Target, stage V sporulation protein AE from Bacillota: MAKKRVIVVTDGDGRAKAAARQAARNLGLHYIERSAGTPTLTSGAALAAMAKQAPVEPVIVMFDDHGKKGKGLGERALEEFAADPEIEIVGAVAVASNTKSDRPVTVDESVTKEGEVTGGPVGKSGSPEPPGHKRLEGDTVGILSRLEIPKIVGVGDLGKMDSQDAVEKGALITTRAIREILDEQQM

Starting minibinder: SLEEELRDLIDNFHDDIEILRRHARNLRAEGEDDTDVQSFIALAHKWFRRDRAEILAAMEAAQ

Backbone model:
Amino acid sequence: MAKKRVIVVTDGDGRAKAAARQAARNLGLHYIERSAGTPTLTSGAALAAMAKQAPVEPVIVMFDDHGKKGKGLGERALEEFAADPEIEIVGAVAVASNTKSDRPVTVDESVTKEGEVTGGPVGKSGSPEPPGHKRLEGDTVGILSRLEIPKIVGVGDLGKMDSQDAVEKGALITTRAIREILDEQQM
Amino acid sequence: SLEEELRDLIDNFHDDIEILRRHARNLRAEGEDDTDVQSFIALAHKWFRRDRAEILAAMEAAQ
């Protein structure tokens, strides 16, 4: 059964939307603009339908909860999206935030605000967490552990990170994180 | 606590519905189709009913 390959991004604000758009352009990928929002405003079923109609793979789709305790709209939409048997999530960009969450995620690597790949998590600014830390703290990231995603790349706040991910500079950190997933999946 | 989980669930539900309803109104004001957002609102109600029932059942079992 052929599945539509997707990259999930756990952010949805205006700066993240612009960064994802630029990264998709840089890499020749398709980004579902309607997936942006804080919180997510489009259902998982609708986002899956849009992803399946996209002209290229993988497709970039965003989910965001806006810092809620418990399950927010982003997490609920992602659960519905991932349950579609014709969707395959080949990687995730896990966005760090200052959200007080009890559900951090273990990342396979992160891209720092300097554009370097590191084996551990980063914080909101895109700086590496101290040695011994293995889990990235962020909004909507906890669900990623339950979805059997083969590659999870941590990043700081998309479109920001002390201006290092600014769209005016090419959204280079967002782009690098997505490229890390493409390389791992040989896409 | 289960009581805190229930309060959070109810508060989140009310916030979520208000946000989605506002989005639907904005779409209609722009002349856009809001069918997907109405379906999302229906799903949010369904999730709320299911999750509330689960919490209430857990509270009853703990007594």

The target site combines helical residues A46, L73, R76, A77, E79 and E80 with loop residues P39 to S43, H66, K68 to G72 and D102. All structures and binding effects here are computed, and none has been measured. Mutations are always in the binder, and each variant is compared with the parent sequence, the best design so far.

## Position 31

Q: What does G to A at position 31, in a loop, do?

A: It brings a large predicted loss. G31 has no steady target contact, yet the variant cannot be placed reliably. The loop may need backbone angles that glycine adopts more easily than alanine.

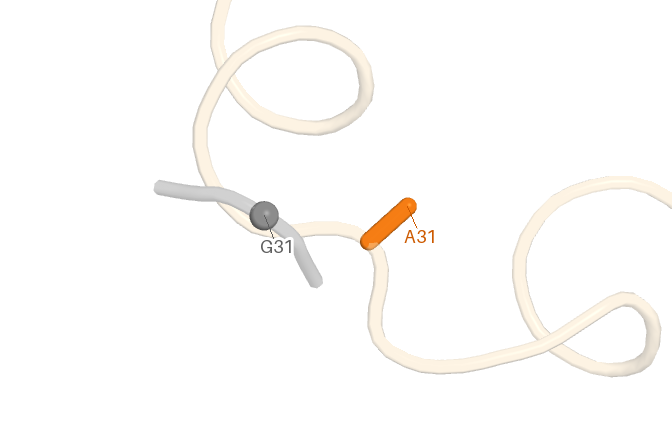
G to A at position 31, overlaid on the parent pose (old side chain gray, new orange), with no target residue, otherwise blue, near enough to draw. The close-ups each come from a single predicted structure, whose polar contacts are dashed; some don't hold up in repeat predictions, and the text doesn't count them.

## Position 16

Q: How does D to N at position 16, in helix 1, fare?

A: Predicted affinity is about unchanged, and the parent stays. A salt bridge to target K68 gives way to a hydrogen bond with target K71's backbone, while contact with target L73 persists. The charge appears dispensable.

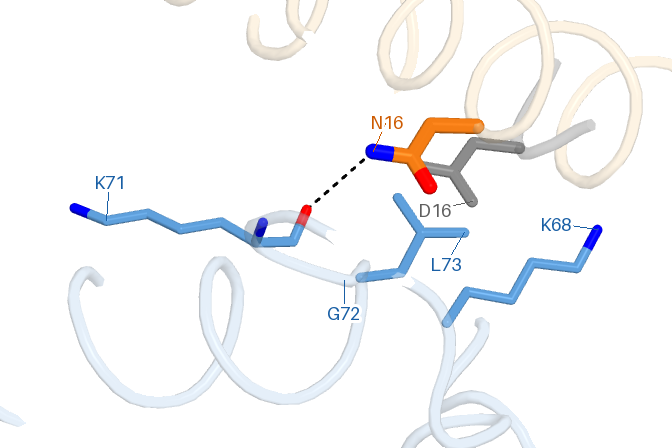
D to N at position 16, with target K68, K71 and L73.

## Positions 8 and 16

Q: What about D to S at position 8 with D to K at position 16, both in helix 1?

A: The modelled interaction gets much weaker, with no dependable pose. D8 only grazed target K69, while D16 paired with target K68. Lysine could repel K68, but neither mutation is isolated.

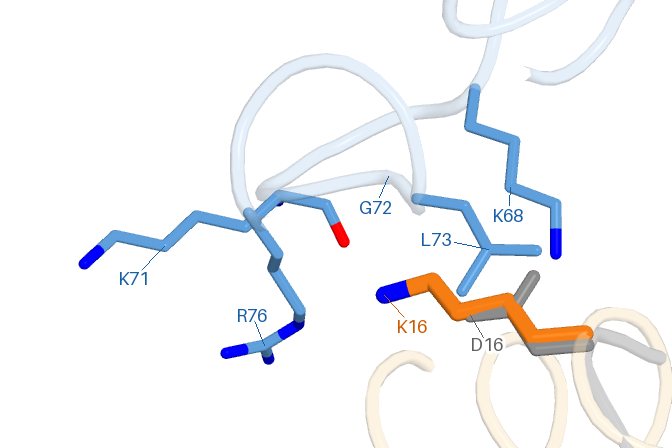
D to K at position 16, overlaid on the parent pose, with target K68, K71 and R76.

## Positions 36 and 51

Q: What follows from D to S at position 36 and D to A at position 51, in helix 2?

A: Predicted affinity falls sharply, and the pose becomes uncertain. D36 hydrogen-bonded to target S43, and D51 formed a salt bridge with target R76. Losing either carboxylate could be responsible.

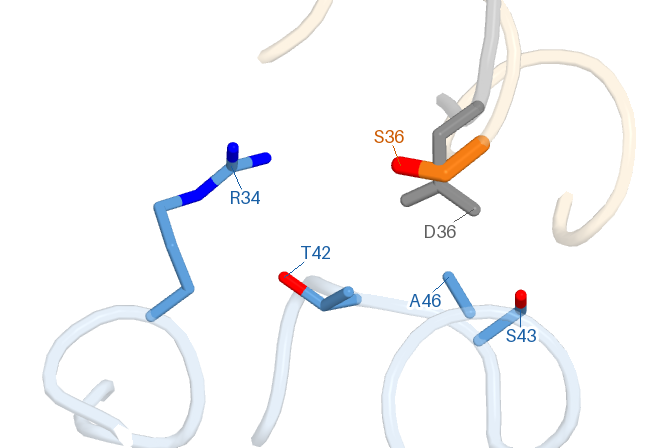
D to S at position 36, with target T42, S43 and A46.

## Position 16 again

Q: What does D to S at position 16 do?

A: It yields a large predicted gain and becomes the parent sequence. S16 gives up the bridge to target K68 but still rests against target L73. Binder D8 settles against target K69, and binder N12 gains contacts with target G70 and K68's backbone. Since asparagine made no difference, serine's smaller size may be what helps.

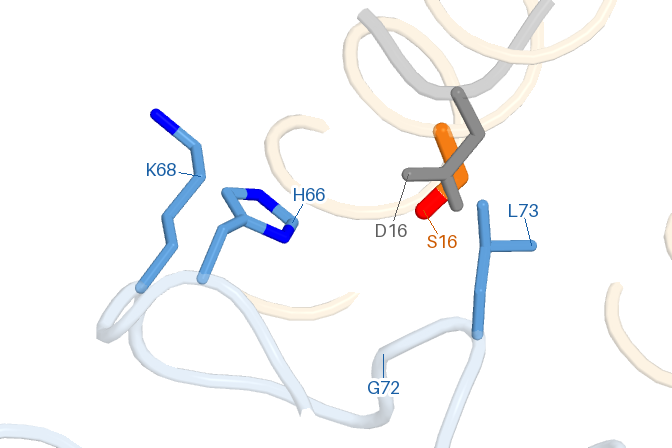
D to S at position 16, with target H66, K68 and L73.

## Positions 8 and 23

Q: How do D to Q at position 8 and H to W at position 23 affect helix 1's fit?

A: The variant is far less likely to bind, by the model, and finds no reliable pose. D8 lay against target K69, and H23 against target L41. Lost charge or added bulk could explain it.

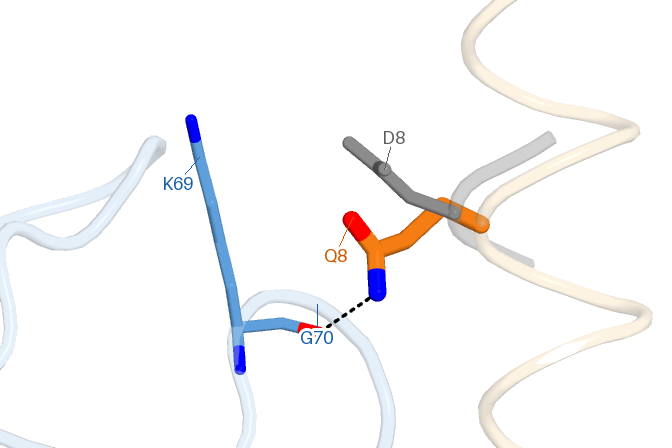
D to Q at position 8, with target K69 and G70.

## Positions 44 and 52

Q: What comes of A to V at position 44 with R to K at position 52, in helix 2?

A: Predicted affinity rises, and both mutations carry forward. Neither old residue had a steady target contact. V44 now brushes target L73, while K52 still has no partner. Extra hydrophobic contact may help, but credit cannot be divided.

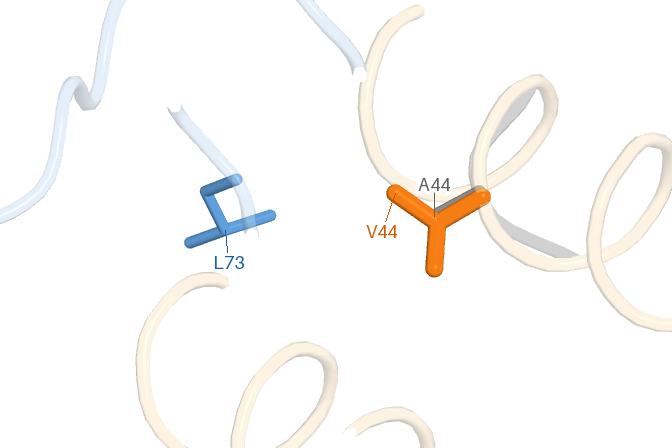
A to V at position 44, with target L73.

## Position 51

Q: What happens with D to N at position 51?

A: The variant is predicted to bind much worse. D51 formed salt bridges with target K71 and R76. The binder now adopts a different pose, with N51 hydrogen-bonding to target L27's backbone. The two side chains are similarly shaped, so the negative charge probably anchors the original pose.

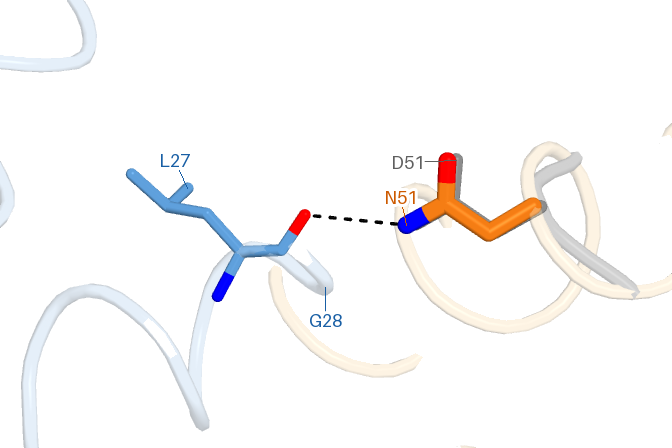
D to N at position 51, with the parent overlaid on the new pose beside target L27 and G28.

## Position 40

Q: How does F to W at position 40, in helix 2, compare?

A: The modelled interaction gets weaker. F40 nestles among target L41, T42, S43, L73 and A77. Tryptophan exchanges L41 for target R76, and binder D36 loses its hydrogen bonds to S43. The larger ring may displace the helix.

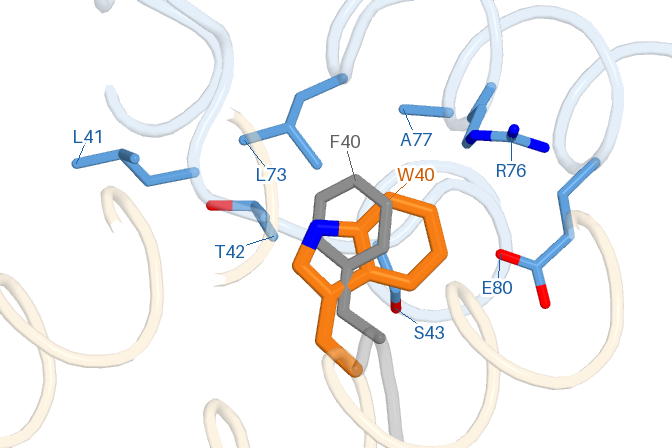
F to W at position 40, with target L41, S43, L73 and R76.

## Position 50

Q: What is the effect of R to K at position 50, in helix 2?

A: The result is a predicted loss. R50 bridges to target E79, despite lying near the positive target K71 and R76. K50 holds no steady contact, perhaps because it lacks arginine's reach and broad hydrogen-bonding tip.

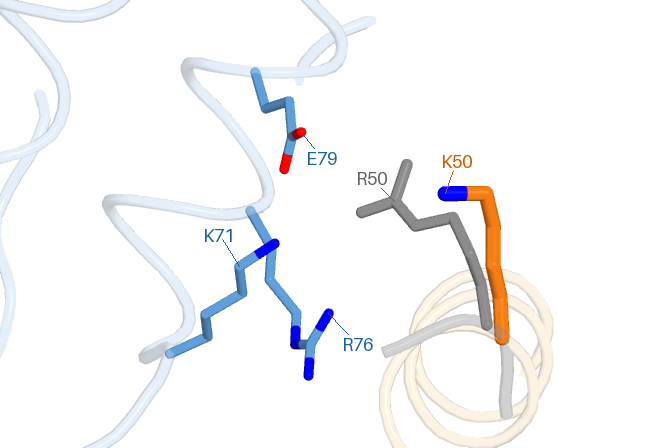
R to K at position 50, with target K71, R76 and E79.

## Position 47

Q: Where does W to Y at position 47, in helix 2, lead?

A: Predicted affinity drops steeply. W47 lies against target R76, E79 and E80, and tyrosine loses E80. Farther away, binder N12 loses contacts with target K68's backbone and G70, though binder D15 gains a bridge to K68. The binder may have shifted.

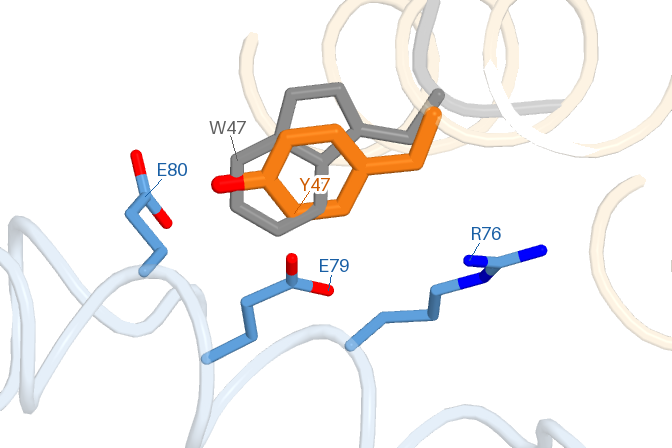
W to Y at position 47, with target R76, E79 and E80.

## Position 40 again

Q: And F to M at position 40?

A: A large predicted loss follows. Methionine keeps only target S43 from phenylalanine's contacts. Binder D36 again loses its hydrogen bonds to S43, and binder L43 leaves target E80. A flexible chain apparently cannot fill this hollow as a flat ring does.

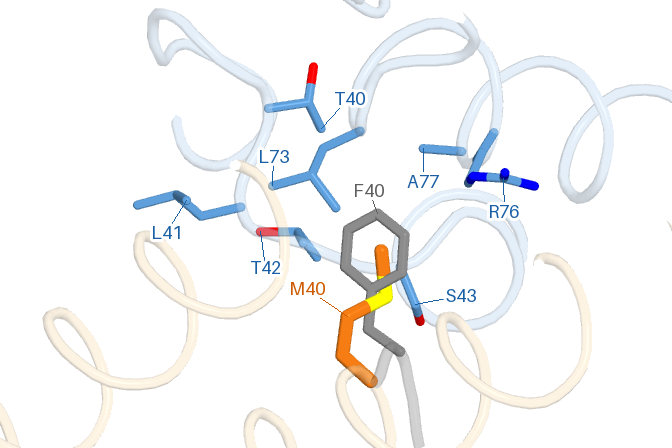
F to M at position 40, with target L41, S43, L73 and A77.

## Position 47 again

Q: How does W to S at position 47 turn out?

A: It is predicted to bind better and becomes the parent sequence. Serine replaces the ring's packing with a hydrogen bond to target R76. Binder L43 now meets R76 too, binder F40 reaches target T40, and binder D15 bridges to target K68. A small polar group may let R76 settle in a way that neither ring allows.

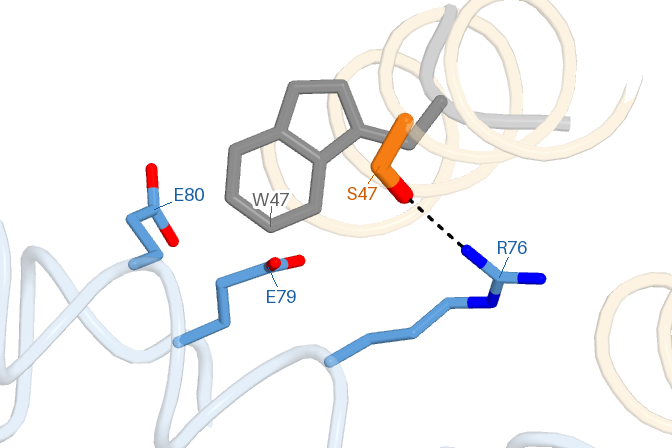
W to S at position 47, with target R76, E79 and E80.

## Position 15

Q: What does D to N at position 15, in helix 1, change?

A: Predicted affinity holds roughly level, so the parent stays. N15 loses the salt bridge to target K68 but still lies against it, suggesting that this charge pair contributes little.

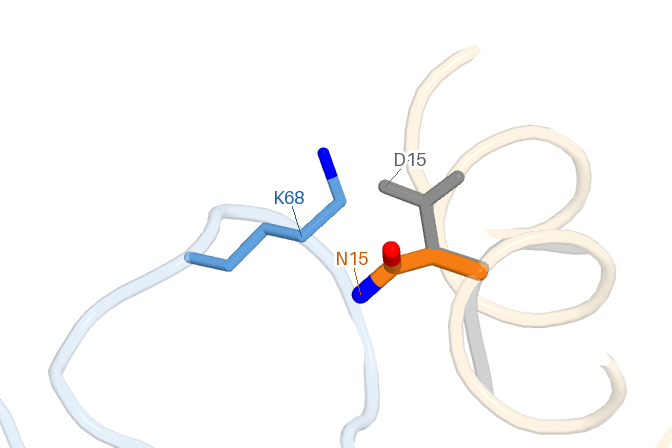
D to N at position 15, with target K68.

## Positions 40 and 50

Q: What about F to Y at position 40 with R to E at position 50?

A: There is no clear predicted change, and neither mutation is kept. Y40 retains most of the ring's packing and adds hydrogen bonds to the backbones of target T40 and L73. E50 has no steady contact, so the bridge to target E79 disappears. These effects may cancel, but neither mutation is tested alone.

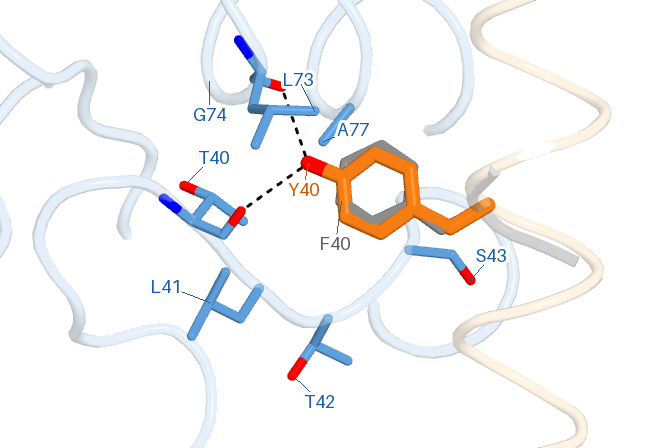
F to Y at position 40, with target T40, L41, L73 and A77.

## Position 8

Q: What does D to K at position 8 do?

A: The modelled interaction gets much weaker. D8 rests against target K69, near target D102, whereas K8 only skims both. Binder N12 loses contacts with target K68's backbone and G70. Repulsion from this lysine-rich loop may outweigh any attraction to D102.

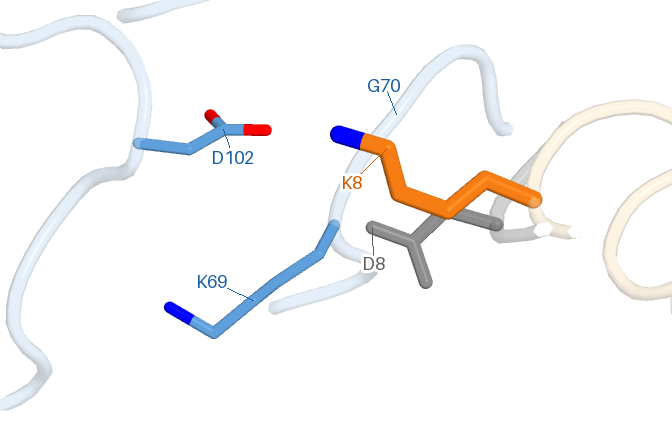
D to K at position 8, with target K69, G70 and D102.

## What the target favors

The best design carries D to S at position 16, A to V at position 44, W to S at position 47 and R to K at position 52. It is predicted to bind much better than the start, with a confidently modelled interface.

Its sequence: SLEEELRDLIDNFHDSIEILRRHARNLRAEGEDDTDVQSFIALVHKSFRRDKAEILAAMEAAQ

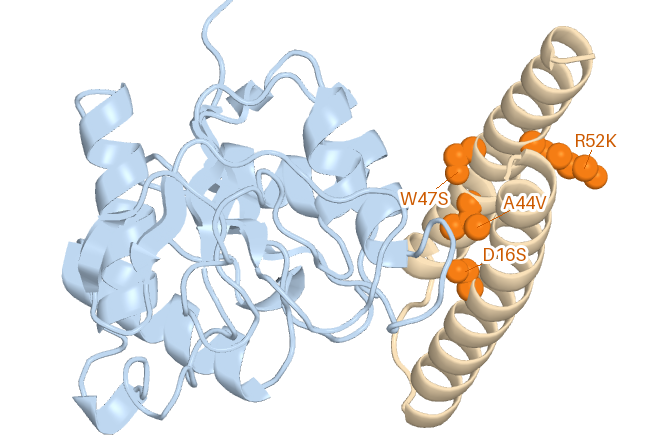
The final complex, with the target pale blue, the binder pale orange and side chains changed from the start as orange spheres.

The predictions favor a phenylalanine-sized ring at binder position 40, between the target's T40 to S43 loop and L73, and a negative charge at position 51 facing target K71 and R76. They prefer small serines at position 16, beside target L73, and position 47, beside target R76. Arginine at position 50 suits target E79 better than lysine does.

Supporting contacts, not tested individually, come from binder N12 and D36, which hydrogen-bond to target loops, and hydrophobic binder I19, L20, L43 and V44, around target L73 and R76. Binder D8 and G31 appear worth keeping, while position 15 tolerates asparagine.

In the binder, the predictions disfavor lysine at position 8, alanine at 31, tryptophan or methionine at 40, tyrosine at 47 and loss of the charge at 51.